Biochemist: One phenylalanine stands out at this site, its only aromatic residue. It belongs to the putative glutaredoxin-like protein NrdH from Mycoplasmatota, and our binder is a 94-residue miniprotein.

The target sequence: MSVIMITKDNCPQCNKLKMFLKLALNNKYEKDILIVNRETNTKEYEELTSKYQVLTLPAMIAGDEVLTKTEPSNVVNFLEKHIGKK

The starting binder: DNFFFSFIFANRFIARLVEEVFNEKRDVIMRLIRLYKENGMSEEEIIERMLFVVIMEIMFRNGEEDGSLEKYKDVFKKYTRKYVRKYLKEIERQ

Predicted structure:
Amino acid sequence: MSVIMITKDNCPQCNKLKMFLKLALNNKYEKDILIVNRETNTKEYEELTSKYQVLTLPAMIAGDEVLTKTEPSNVVNFLEKHIGKK
Amino acid sequence: DNFFFSFIFANRFIARLVEEVFNEKRDVIMRLIRLYKENGMSEEEIIERMLFVVIMEIMFRNGEEDGSLEKYKDVFKKYTRKYVRKYLKEIERQ
Repeated sequence: MSVIMITKDNCPQCNKLKMFLKLALNNKYEKDILIVNRETNTKEYEELTSKYQVLTLPAMIAGDEVLTKTEPSNVVNFLEKHIGKK
Repeated sequence: DNFFFSFIFANRFIARLVEEVFNEKRDVIMRLIRLYKENGMSEEEIIERMLFVVIMEIMFRNGEEDGSLEKYKDVFKKYTRKYVRKYLKEIERQ
């Protein structure tokens, strides 16, 4: 099951989440996460943020569930719940 | 010696913040430390990775601005090392 990460350019918190996924999680979820960036995937971004009522960035989406408080512990729990432990 | 007392208060405050992260997020932190150990990281490498994680947790938890905690990095590292060592000993006993 894939997790969608909603981002934009010039977003310090988006960059921190990307660094956490790369460095703290050793990219173990890289192939499980689809990045939808406001500037490069504008149509998909607008559809997803409207559908899931995403008001803050970054956000992660899996199925009907949205994570907006993307602190490390919440991100790990979210990825383990929807993708699985690695 | 107002500077000395200010340092002591900041040190105690940071010690509490780090302790709260390790205790309240214990399950996630243990999983990360175990991952790093299984990946062959040294104790010092694990401490550096956990320092990054702990600072991120505190920034989100307390609404701290980016970079506001940098001047206390050595104090955060001191207490992160303490708890990483404690958790590594717990892992070895299992």

Structural biologist: That is the target's Phe20, which the binder's second helix covers while the first runs past target Ser73 and Val76. Every structure, gain, loss and tie we discuss is computed, not measured.

Biochemist: What does M41F do in the first round?

Structural biologist: The prediction is essentially unchanged, so the start remains the running best. The binder's loop residue Met41 grazes target Asn26, and phenylalanine finds no lasting contact. Binder Leu35 picks up target Lys28, while binder Arg49 loses its hydrogen bond to Asn26.

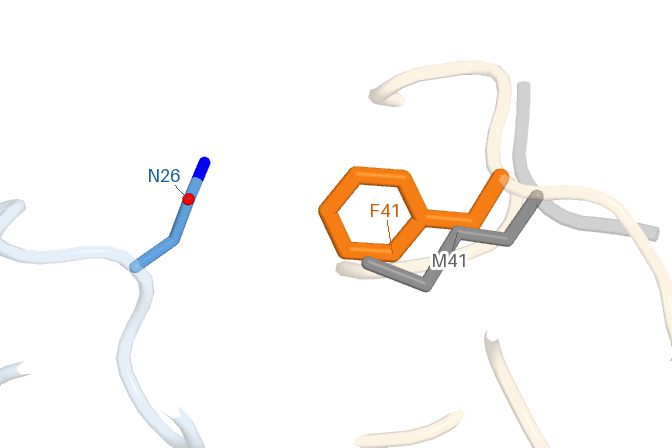
M41F near target Asn26, with the old side chain gray, the new one orange and target residues blue. These views use one predicted model apiece and draw its polar contacts as dashes; a bond that most other predictions lack is treated as absent in the text.

Biochemist: And M59Q, in the second helix?

Structural biologist: A predicted gain, and we keep it. Methionine packs on target Lys16; glutamine only brushes it, and binder Phe52 now reaches that lysine. A polar side chain may suit this spot beside a charge.

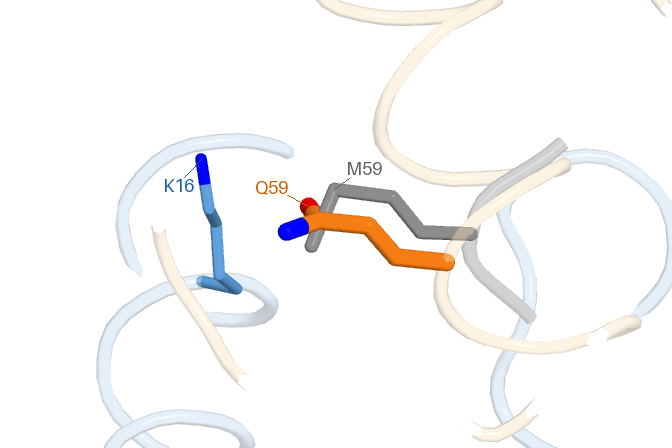
M59Q beside target Lys16.

Biochemist: What about N39L, in the first helix?

Structural biologist: That brings a predicted gain and joins the running best. Asparagine hardly meets target Asn26, whereas leucine rests against it, plausibly offering more surface to pack. Binder Phe52 lets go of target Lys16.

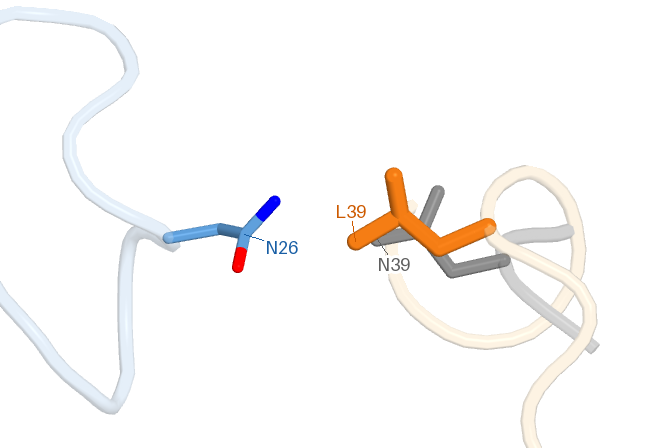
N39L beside target Asn26.

Biochemist: And L39A at the same position?

Structural biologist: A predicted loss, so leucine stays. Alanine has no stable contact with the target. Of the three residues tried here, only leucine packs on target Asn26, which suggests that this contact matters.

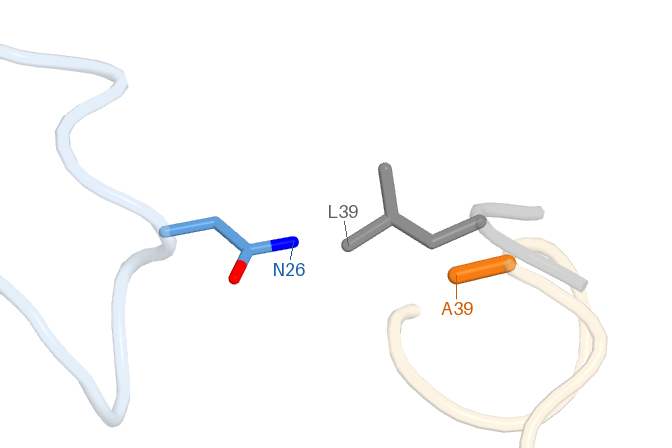
L39A near target Asn26.

Biochemist: How do K25S and E57F fare together?

Structural biologist: The pair gives a predicted loss and is dropped. Binder Lys25 forms a salt bridge with target Glu71 and a hydrogen bond to target Ser73, which the shorter serine only skims. Binder Glu57 hydrogen-bonds to Ser73's side chain and backbone; phenylalanine just packs on target Pro72, which binder Val53 and Met56 stop touching. Losing the polar bonds probably hurts, but we can't divide the blame.

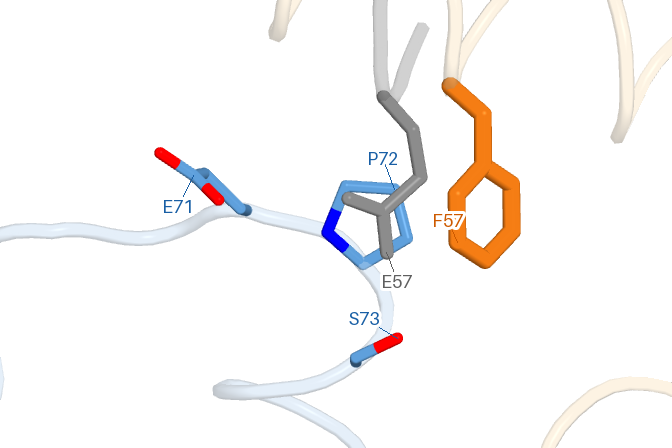
E57F with target Glu71, Pro72 and Ser73.

Biochemist: What happens with F60S?

Structural biologist: We see a predicted loss and retain phenylalanine. Its ring, on the second helix, lies across the target's Lys69, Thr70 and Glu71, while serine reaches only Glu71. Binder Lys25 also loses its salt bridge and hydrogen bond. Covering this loop seems to take a broad side chain.

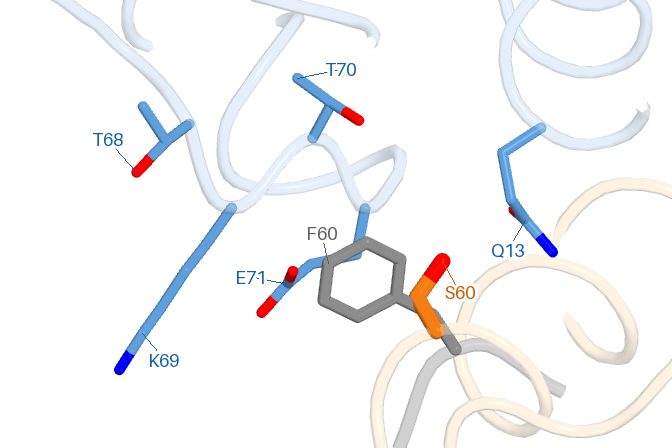
F60S with target Gln13 and Thr68 through Glu71.

Biochemist: And M56E, one helical turn back?

Structural biologist: A large predicted loss, so it is discarded. Methionine nestles among target Lys16, Phe20 and Pro72. With glutamate the complex can't be modelled reliably, so I have no new contacts to describe. Burying a charge against those rings likely costs more than pairing with Lys16 could repay.

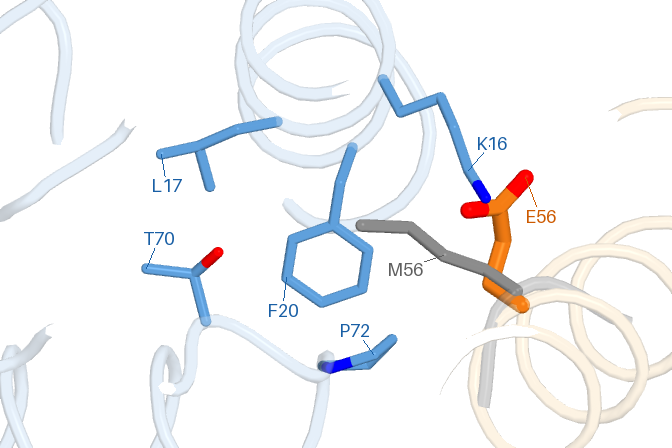
M56E with target Lys16, Leu17, Phe20, Thr70 and Pro72.

Biochemist: What does L35E do?

Structural biologist: It earns a predicted gain and is carried forward. Leucine, on the first helix, makes only glancing contact with target Ala24 and Lys28. Glutamate packs on Lys28 and forms a salt bridge with it, the likely benefit. Binder Arg49 also hydrogen-bonds to target Asn26, though binder Arg31 stops packing on target Glu80.

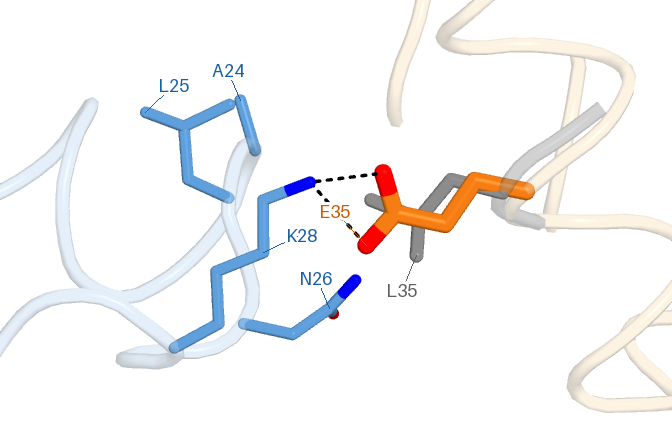
L35E with target Ala24, Leu25, Asn26 and Lys28.

Biochemist: How about R31F on the same helix?

Structural biologist: That is a predicted loss, and arginine remains. It hydrogen-bonds to target Asn77 and pairs with target Glu80, despite the like charge of target Lys85 nearby. Phenylalanine packs on target Val76 and Glu80, which apparently doesn't replace those polar bonds.

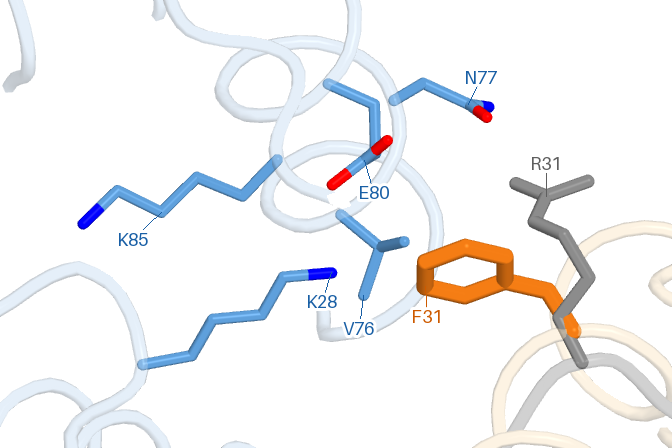
R31F with target Lys28, Val76, Asn77, Glu80 and Lys85.

Biochemist: And V28L?

Structural biologist: The predicted loss is large, so we keep valine, which sits against target Ser73 and Val76. Leucine adds target Pro72, but binder Arg31 loses its bond to target Asn77, and binder Glu57 its packing on target Glu71. I suspect the extra bulk shifts the binder out of place.

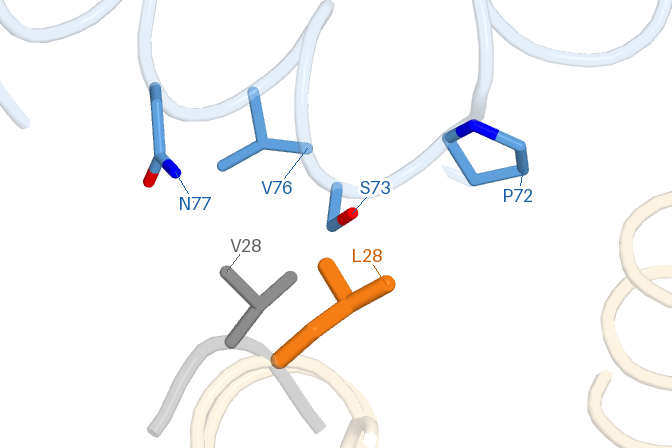
V28L with target Pro72, Ser73, Val76 and Asn77.

Biochemist: What comes of F52W, in the second helix?

Structural biologist: A large predicted loss, leaving the running best as it is. Both rings pack on target Met19 and Phe20, but the salt bridge from binder Asp66 to target Lys16 disappears. Tryptophan may be too big, though the contacts hardly explain so steep a drop.

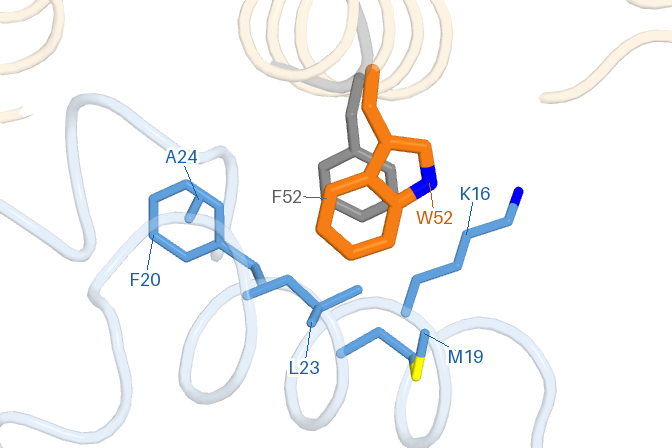
F52W with target Lys16, Met19, Phe20, Leu23 and Ala24.

Biochemist: What about M41F combined with Y87F?

Structural biologist: Together they give a predicted gain, and both are kept. Binder Phe41 now packs on target Asn26, which methionine only grazes, while binder Arg49 loses its bond there. Position 87, in the third helix, has no persistent target contact either way. M41F alone is neutral in an earlier design, and Y87F is untested alone, so neither can claim the credit.

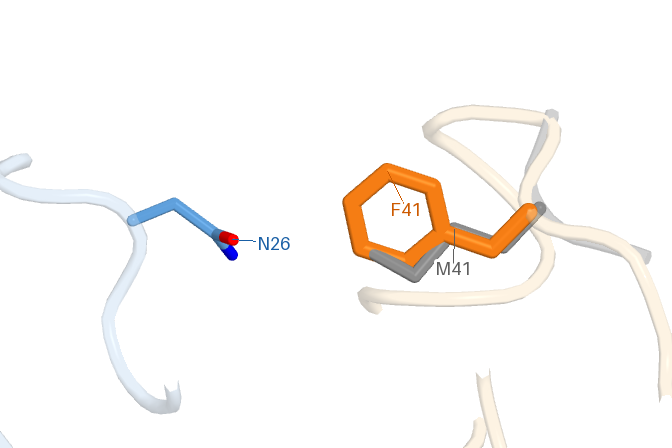
M41F beside target Asn26.

Biochemist: And Y36W, in the first helix?

Structural biologist: This round yields a predicted gain, and tryptophan enters the running best. Like tyrosine, it packs on target Ala24 and hydrogen-bonds to its backbone. Binder Phe60 additionally reaches target Gln13 and Lys16. The binder may settle slightly differently, but the local contacts don't explain the gain.

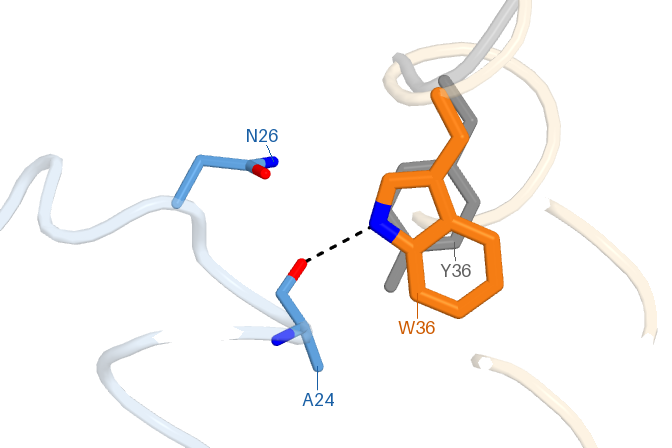
Y36W with target Ala24 and Asn26.

Biochemist: How does R49W fare in the second helix?

Structural biologist: It produces a large predicted loss and is set aside. Arginine donates a hydrogen bond to the backbone of target Leu23. Tryptophan trades that for packing on Leu23 and Ala24, and binder Glu35 stops packing on target Lys28. A slender, flexible donor seems to fit better.

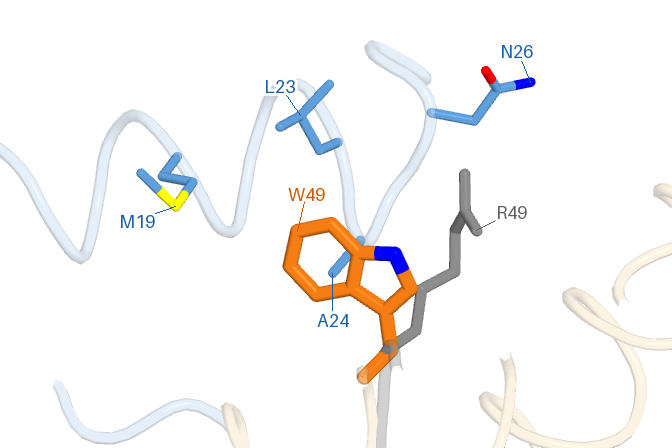
R49W with target Met19, Leu23, Ala24 and Asn26.

Biochemist: What does L32A do?

Structural biologist: It causes a large predicted loss, so leucine is retained. This first-helix residue only brushes target Ala24 and Leu25, yet alanine leaves no trustworthy model of the complex. Such light contacts can't account for that; perhaps leucine fills space or supports the binder's own fold.

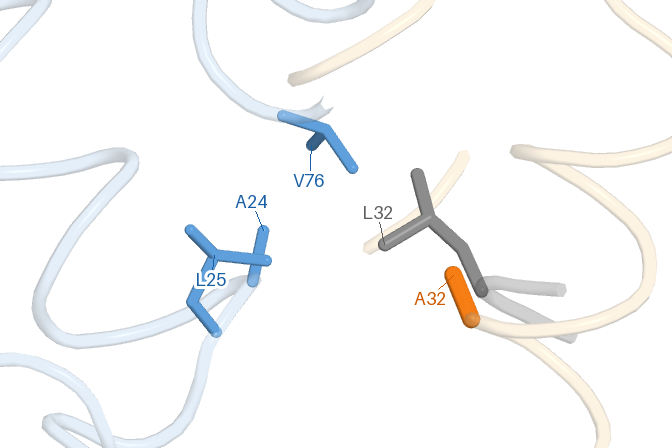
L32A with target Ala24, Leu25 and Val76.

Biochemist: And R31Y together with E57H?

Structural biologist: A large predicted loss, and neither is adopted. Binder Tyr31 hydrogen-bonds to target Lys28 and packs on Val76, but lacks arginine's salt bridge to Glu80. Binder His57 keeps only target Pro72, giving up glutamate's bonds to Ser73, although binder Lys25 regains its bonds to Glu71 and Ser73. Either change could be responsible.

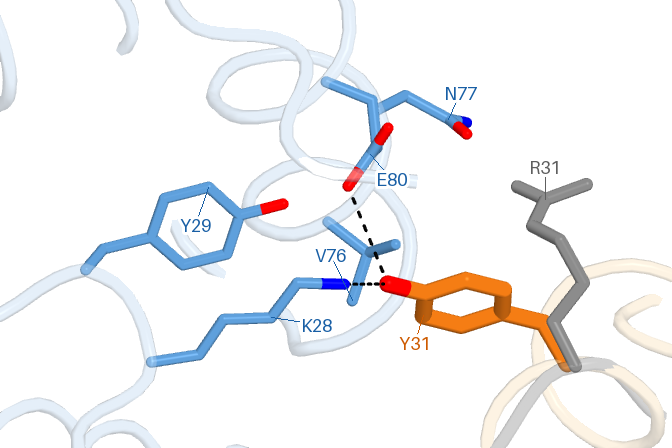
R31Y with target Lys28, Tyr29, Val76, Asn77 and Glu80.

Biochemist: Which design comes out best overall?

Structural biologist: The one carrying L35E, Y36W, N39L, M41F, M59Q and Y87F. It shows a large predicted gain over the start, with a confidently modelled interface.

Its sequence: DNFFFSFIFANRFIARLVEEVFNEKRDVIMRLIREWKELGFSEEEIIERMLFVVIMEIQFRNGEEDGSLEKYKDVFKKYTRKYVRKFLKEIERQ

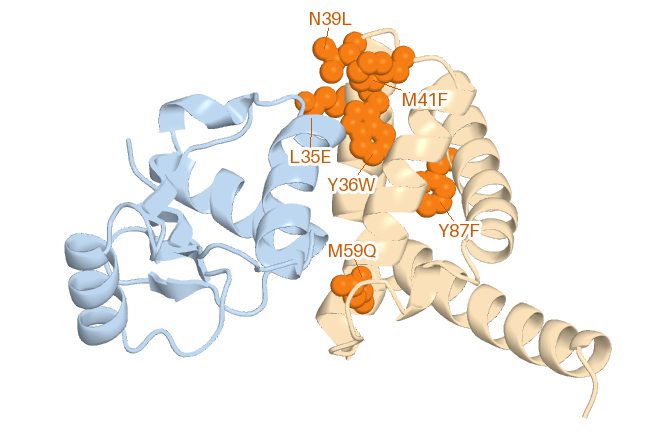
The final complex, with the target pale blue, the binder pale orange and side chains that differ from the start as orange spheres.

Biochemist: So what does this target want from a binder?

Structural biologist: The predictions favor a closely fitted hydrophobic center: binder Phe52 and Met56 over target Phe20, Phe60 across the Thr70 loop, and a small Val28 against Val76. Leu32 should stay, and Trp36 and Leu39 suit target Ala24 and Asn26.

Around that center, they favor polar partners: binder Glu35 for target Lys28, Arg31 for Glu80, and Arg49 for the Leu23 backbone, with glutamine over methionine at binder position 59. Binder Glu57 at target Ser73 looks worth keeping, though it is only ever changed in pairs. They disfavor a charge at binder position 56, extra bulk at 28 or 52, small residues at 32, 39 or 60, and aromatic rings in place of Arg31 or Arg49.